Substitutions in a minibinder against a clostridial GRAM domain protein

The target is a GRAM domain-containing protein from Clostridia, possibly one domain of a longer chain.

Target sequence: MADALELHEGEVVEKEFKSDYWEKTLCFYSQKRGKYWLTNQRIIFRGGFATILEIPYADIESVQLCNVGGLVQIIPTGIKVTLKSGKSYKLSVTKRKEILAFIQEKI

Starting binder, 92 residues: NNFSDKERKELREFYVAALNNDVVDIRVLLKMKKRLKGASTEDQDFVDMLLQMSKDSSIFNHRDLKKYADDDDKDVIKFLKKIKKFKKFILQ

The two are predicted to dock like this:
């Protein structure tokens, strides 16, 4: 079992589910399977034993529906999270419109 | 569709190899994709499905398709229909 999730003071987990993250390399995306925790403060994704994403809602500029995939972006299950820094991440989730609305309310 | 008999055989061989997690050479598919620019959307979708399978074929399995089902998401509904068409094309 990986390390327990350490929450900040006042932080509670509001959604918890297994799904995917698509990690961009230079030329393509690689699918990482794992688990999401959506707390009142941040998005956390762990793949296996390691935290891969930790994104405070305060850092997010926008979220939008997107396609995901490896060599081609054809799988319409994605949410693109764009940070105020300009960095972006592609999450892949079941019932993505529900998750999008949840994140929209937190940012 | 706009595939020759030779091309259909190559696509089917690629499909079987991808399902078996065999190492596959995507150069044939990339060449077909270039040739198919401006061709029907359906033909382009079939090649894109195989390109996706080269990285992850899980979405083409019946069990995995169920987790993507979302009656409230038109893009997902359309995508699932495209997968049905692709399977009919490749398995016939």
């Amino acid at each position: 079992m990986a390390d327990a999730l350490e929450l900040h003071e006042g932080e509670v987990v509001e959604k918890e589910f297994k799904s995917d993250y698509w990690e961009k390399t230079l030329c393509f995306y690689s699918q990482k399977r794992g688990k999401y925790w959506l707390t009142n403060q941040r998005i956390i994704f762990r793949g296996g034993f390691a935290t891969i994403l930790e994104i405070p809602y305060a850092d997010i500029e926008s979220v939008q529906l997107c396609n995901v995939g490896g060599l081609v972006q054809i799988i319409p299950t994605g949410i693109k999270v764009t940070l105020k820094s300009g960095k972006s991440y592609k999450l892949s989730v079941t019932k993505r419109k529900e998750i999008l609305a949840f994140i929209q309310e937190k940012i | 569709n706009n595939f020759s008999d030779k091309e259909r055989k190559e696509l089917r061989e690629f499909y079987v190899a991808a399902l078996n997690n065999d190492v596959v050479d995507i150069r044939v598919l990339l060449k077909m994709k270039k040739r198919l620019k401006g061709a029907s959307t359906e033909d382009q979708d079939f090649v894109d499905m195989l390109l996706q399978m080269s990285k992850d074929s899980s979405i083409f399995n019946h069990r995995d398709l169920k987790k993507y089902a979302d009656d409230d998401d038109k893009d997902v509904i359309k995508f699932l229909k495209k997968i049905k068409k692709f399977k009919k094309f490749i398995l016939q």

The site centers on a largely hydrophobic target loop that includes Gly70, Leu71, Val72, Ile74, Ile75 and Pro76. Polar target residues flank it: Gln31 and Arg33 on a strand, and the basic run Lys95, Arg96 and Lys97. All structures and binding effects described here come from computation, not experiment.

Each design is made from, and compared with, the best one so far, called the parent. Substitutions are always in the binder.

Design 1. Given F79Y, the variant is expected to fall short of the parent in binding. Binder Phe79, in helix 5, lies against target Ile74, Ile75 and Pro76, and tyrosine keeps these contacts. Its hydroxyl may be poorly accommodated on so nonpolar a surface.

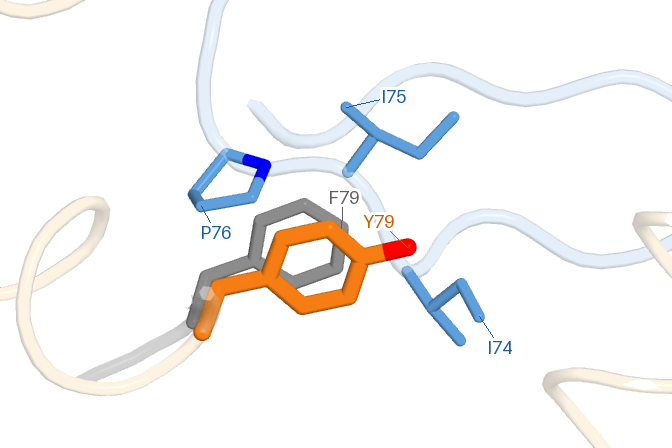
F79Y beside target Ile74, Ile75 and Pro76, with the old side chain gray, the new one orange and target residues blue. In every panel, a dashed line is a polar contact in that particular model; the text goes by what most predictions agree on, which may be fewer bonds.

Design 2. Carrying D56V and F79Y, this binder is predicted to bind more weakly than the parent. Valine cannot make the hydrogen bond from binder loop residue Asp56 to target Gln31, and binder Lys55 loses touch with target Leu71. Tyr79 packs as before and is already unfavorable alone, so the valine's share is unclear.

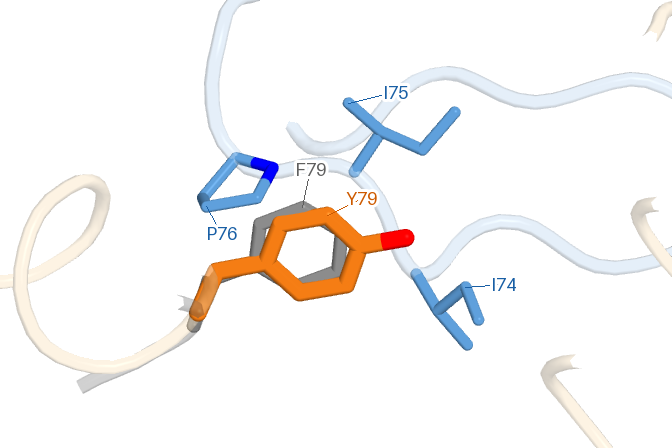
F79Y with target Ile74, Ile75 and Pro76.

Design 3. For Q52E with D72P, the prediction is an improvement. In binder helix 3, Gln52 hydrogen-bonds to the backbone of target Gly70 and rests on Ile74 and Ile75. Glutamate packs against Gly69 and Gly70 and bonds to the backbone of Gly70, Leu71 and Val72, plausibly because a carboxylate suits a loop's exposed NH groups. In a binder loop, Pro72 trades a backbone hydrogen bond to target Lys97 for packing on Lys95. Either substitution could be responsible, and both pass into the new parent.

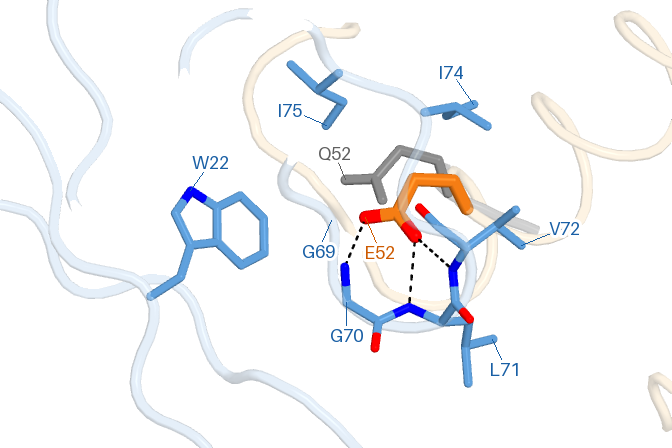
Q52E with target Trp22, Gly69 to Val72, Ile74 and Ile75.

Design 4. Following E52L and D73L, the complex shows greatly impaired predicted binding. No reliable binding arrangement emerges, so new contacts cannot be described. Leucine side chains can reproduce neither Glu52's hydrogen bonds to the target backbone nor the salt bridge from binder loop residue Asp73 to target Arg96. Either loss could matter.

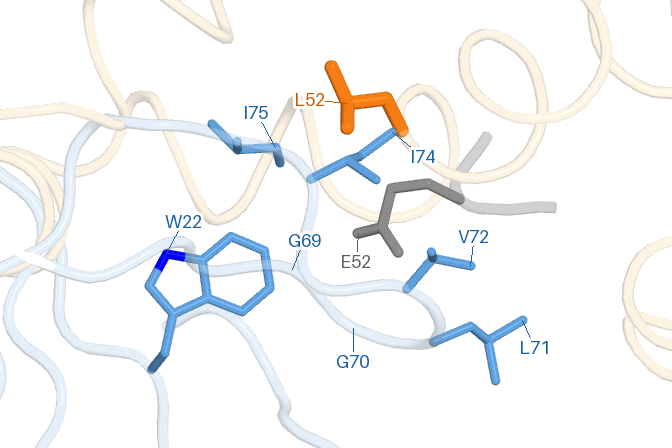
E52L, laid onto the parent's pose, with target Trp22, Gly69 to Val72, Ile74 and Ile75.

Design 5. With D64H, the variant is expected to roughly equal the parent. Binder Asp64, in helix 4, forms a salt bridge with target Arg33 but lies near the like-charged target Asp20. Histidine hydrogen-bonds to Arg33 and removes that repulsion, which may offset the lost salt bridge and several hydrogen bonds lost elsewhere. The parent is retained.

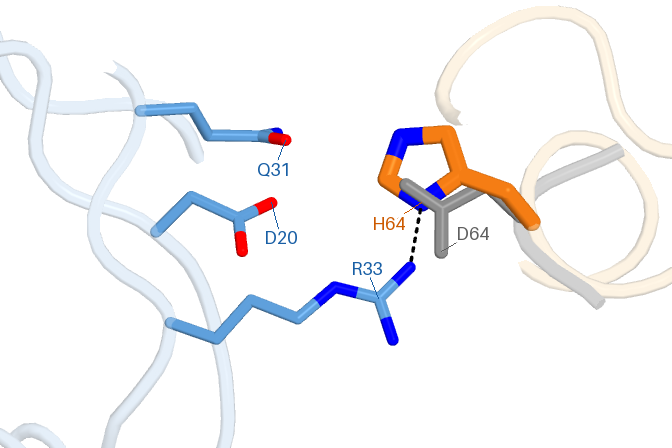
D64H with target Asp20, Gln31 and Arg33.

Design 6. With L51I and I59A, this binder is modelled as binding far more weakly than the parent. In helix 3, Ile51 keeps leucine's contact with target Val72 and adds Leu71. In the following loop, Ala59 gives up isoleucine's packing on target Ile75, which binder Phe60 now touches, and binder Ser58 loses its hydrogen bonds to target Gln31 and Arg33. A beta-branched residue in the helix or a shifted loop could be at fault.

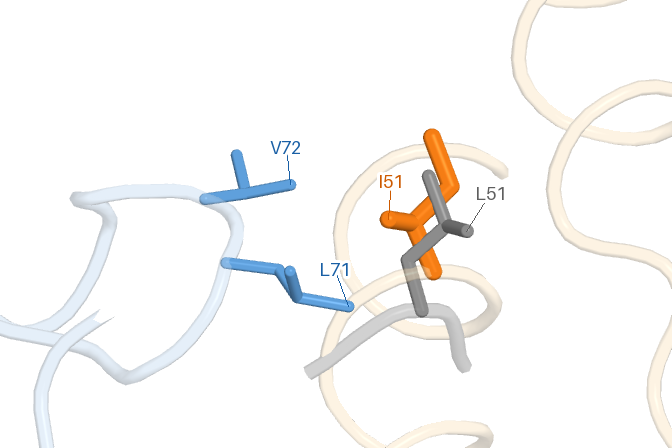
L51I with target Leu71 and Val72.

Design 7. For F79Y on the current parent, the computed result is a setback. Tyrosine stays on target Ile75 and Pro76 but leaves Ile74, and the bond from binder Ser58 to target Arg33 disappears. Design 1 suffers even with the Ile74 contact intact, so the hydroxyl is the likelier common cause.

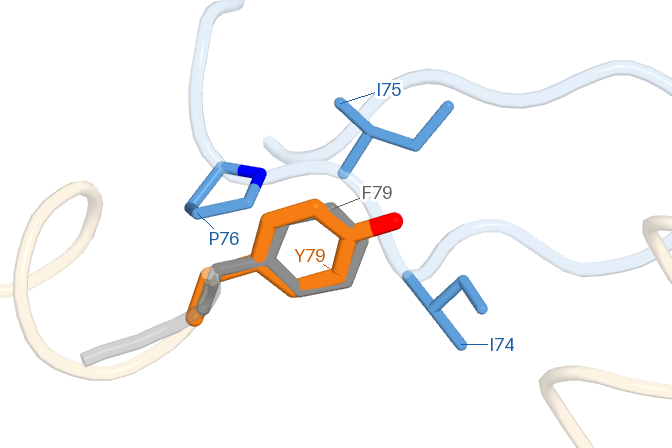
F79Y near target Ile74, Ile75 and Pro76.

Design 8. After S58A and D64Y, predicted binding is severely impaired. Binder Ser58 hydrogen-bonds to target Gln31 and Arg33, and Asp64 pairs with Arg33. Neither replacement holds a steady contact, and the binder adopts a different pose. Removing both partners of Arg33 at once may unmoor this edge of the interface.

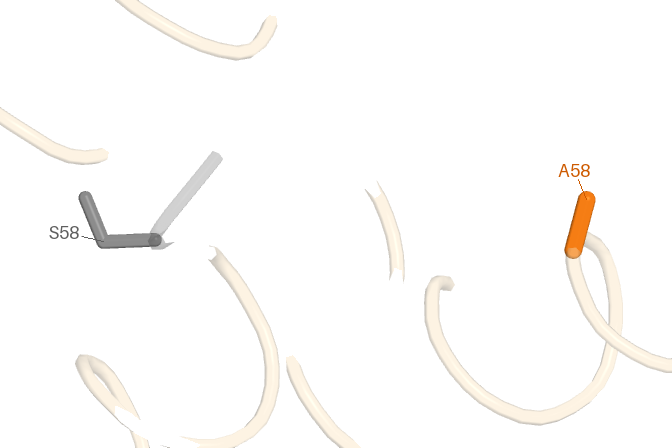
S58A, with the parent laid onto the new pose and no target residue close enough to draw.

Design 9. Given M49I, the variant is expected to surpass the parent. Methionine and isoleucine at this helix 3 position both only graze target Ile74, so direct contact does not explain the gain. Elsewhere, binder Asp56 bonds to target Gln31, binder Asp71 and Asp73 pack on target Lys95 and Lys97, and binder Asp64 is no longer close to target Asp20, though hydrogen bonds to target Ser19 and Ser92 go. Isoleucine may subtly reseat the binder. This design becomes the parent.

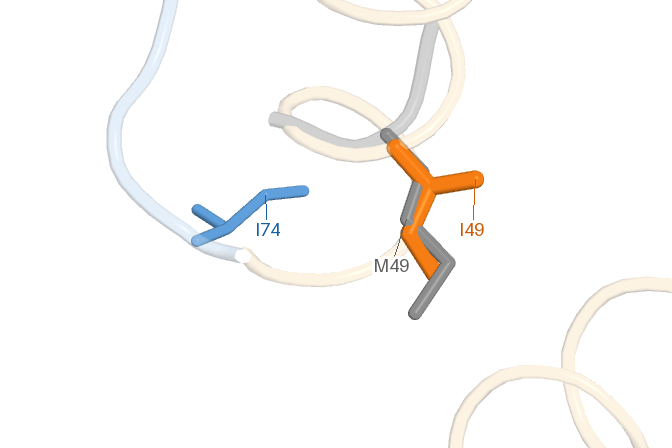
M49I with target Ile74.

Design 10. Combining I59A and D64H, this binder is predicted to bind about as strongly as the parent, which stays. Ala59 only brushes the target, but binder Phe60 packs on target Ile75, perhaps compensating. His64 replaces the salt bridge to target Arg33 with a hydrogen bond and packing. That Ala59 is tolerated here casts suspicion on L51I in design 6, although the backgrounds differ.

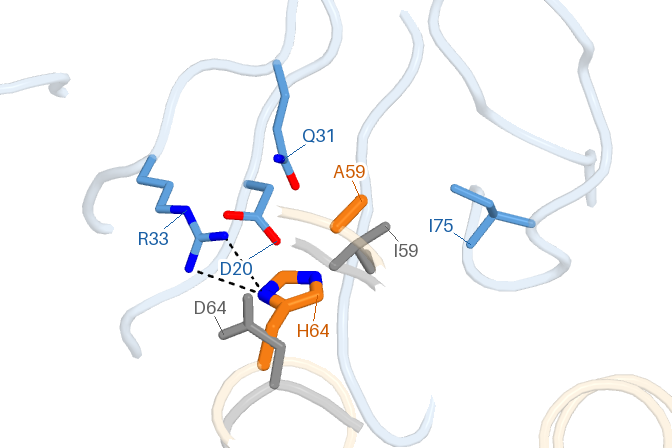
I59A and D64H with target Asp20, Gln31, Arg33 and Ile75.

Design 11. For S58T with F60Y, the predicted outcome is a setback. In this binder loop, Thr58 fails to keep serine's hydrogen bond to target Arg33, while Tyr60, like phenylalanine, only skims target Ile74 and Ile75. Binder Asp56 also lets go of target Gln31. The added bulk at either position may disturb the loop.

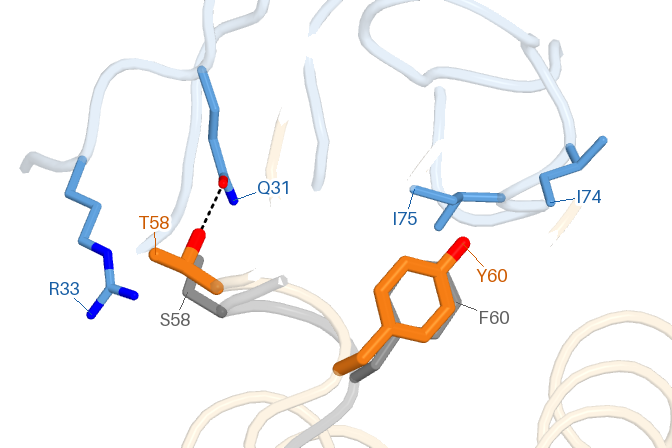
S58T and F60Y with target Gln31, Arg33, Ile74 and Ile75.

Design 12. Following D56V alone, the complex shows weaker computed binding. As in design 2, valine loses the hydrogen bond to target Gln31 and finds no lasting contact. Binder Arg63 also comes near the like-charged target Arg33. Aspartate probably suits this polar, positively charged corner better than a hydrophobic side chain does.

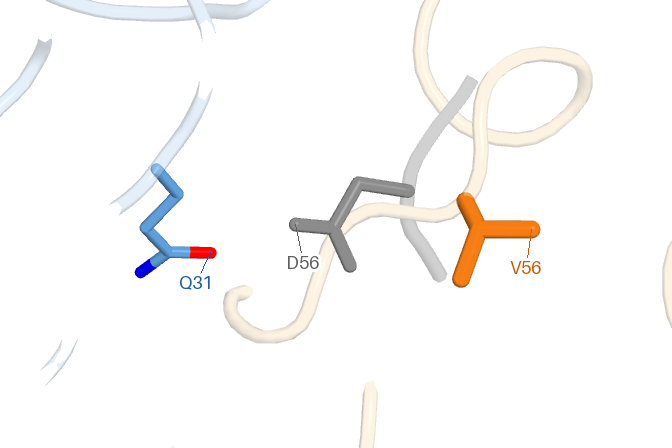
D56V with target Gln31.

Design 13. With V16E and F79Y, the variant is expected to trail the parent. Binder position 16, in helix 1, has no steady target contact with either residue. Tyr79 adds target Ile74 to its contacts with Ile75 and Pro76, while the bond from binder Asp56 to target Gln31 is lost. The result matches the other Tyr79 designs, though V16E may contribute.

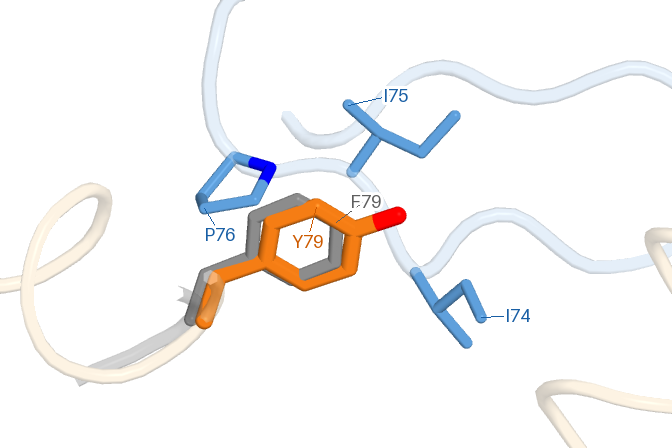
F79Y alongside target Ile74, Ile75 and Pro76.

Design 14. Bearing L91F, this binder is predicted to bind about as well as the parent. Position 91, in helix 5, makes no lasting target contact before or after, which probably explains the tolerance. Binder Phe60 and Phe79 gain packing on target Ile75 and Ile74, respectively, without evident benefit. The substitution is not kept.

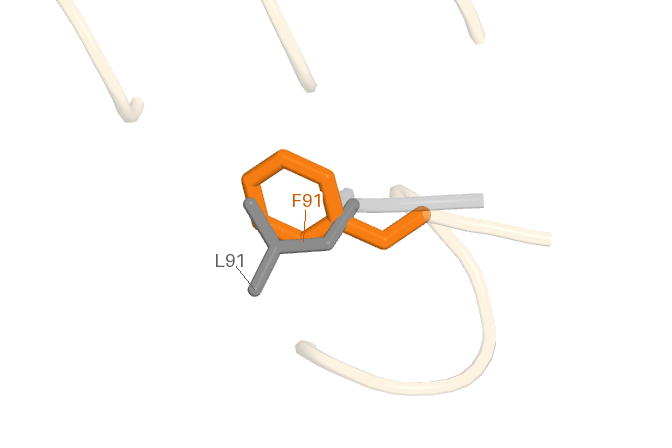
L91F, with no target residue close enough to draw.

Design 15. For D73Q, the modelled effect is a setback. Binder Asp73 forms a salt bridge with target Arg96 and packs on Lys97, whereas glutamine only rests against Lys95. The hydrogen bonds of binder Asp56 and Ser58 also vanish. Polarity without negative charge appears insufficient beside this basic stretch.

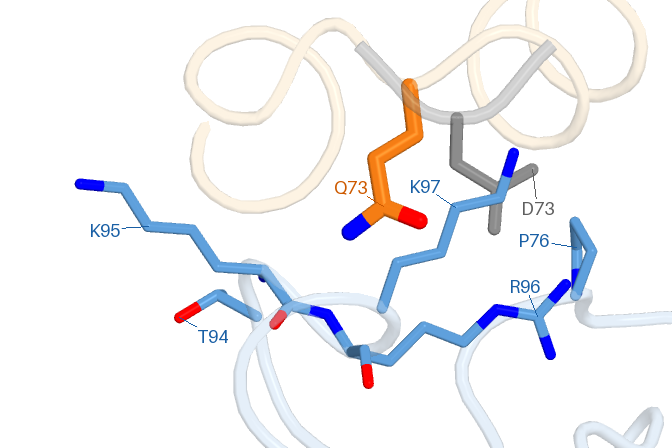
D73Q with target Pro76, Thr94, Lys95, Arg96 and Lys97.

Design 16. After I26F and D73T, predicted binding is much weaker. In binder helix 2, Phe26 packs on target Leu71, which isoleucine scarcely reaches. Thr73 has no steady contact, so the salt bridge to target Arg96 is gone, as are hydrogen bonds from binder Asp56, Ser58 and Asp71. Losing the charge fits designs 4 and 15, but Phe26 may add to the damage.

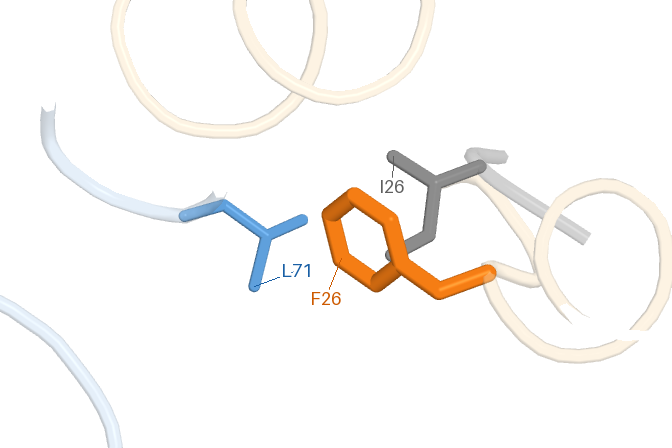
I26F with target Leu71.

The best design overall is design 9, which carries M49I, Q52E and D72P. It is predicted to bind far better than the starting binder, and its interface is modelled with confidence.

Final sequence: NNFSDKERKELREFYVAALNNDVVDIRVLLKMKKRLKGASTEDQDFVDILLEMSKDSSIFNHRDLKKYADDPDKDVIKFLKKIKKFKKFILQ

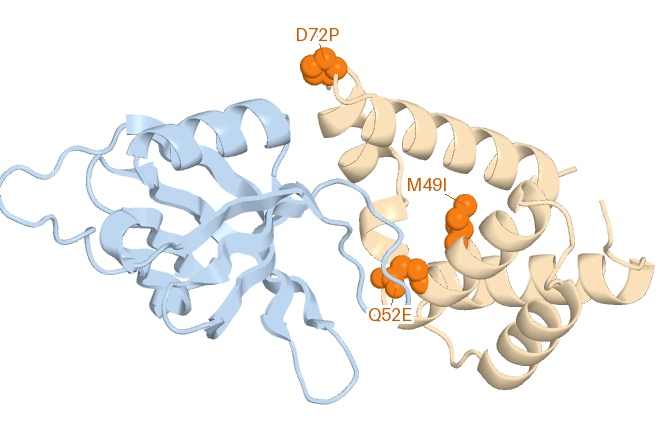
The final complex, with the target pale blue, the binder pale orange and the side chains that differ from the start as orange spheres.

The predictions favor a binder that covers the target's hydrophobic loop with nonpolar side chains: Leu51 on Leu71 and Val72, and Phe79 on Ile75 and Pro76. Binder Ile59 also contacts Ile75, though alanine is tolerated alongside His64. Glu52 supplies a carboxylate for the target backbone from Gly70 to Val72, with the caveat that its benefit is not separated from that of Pro72. Ile49 is preferred to methionine, apparently for indirect reasons.

On the flanks, the predictions favor acidic and small polar residues. Binder Asp73 and Asp75 pair with target Arg96, Asp56 bonds to Gln31, and Ser58 and Asp64 engage Arg33, with histidine an acceptable alternative at 64. They disfavor tyrosine at 79, valine at 56 and the neutral replacements tried at 73, as well as removing both partners of Arg33 together. Ile51 is also suspect, and added hydrophobic contact does not by itself ensure better predicted binding.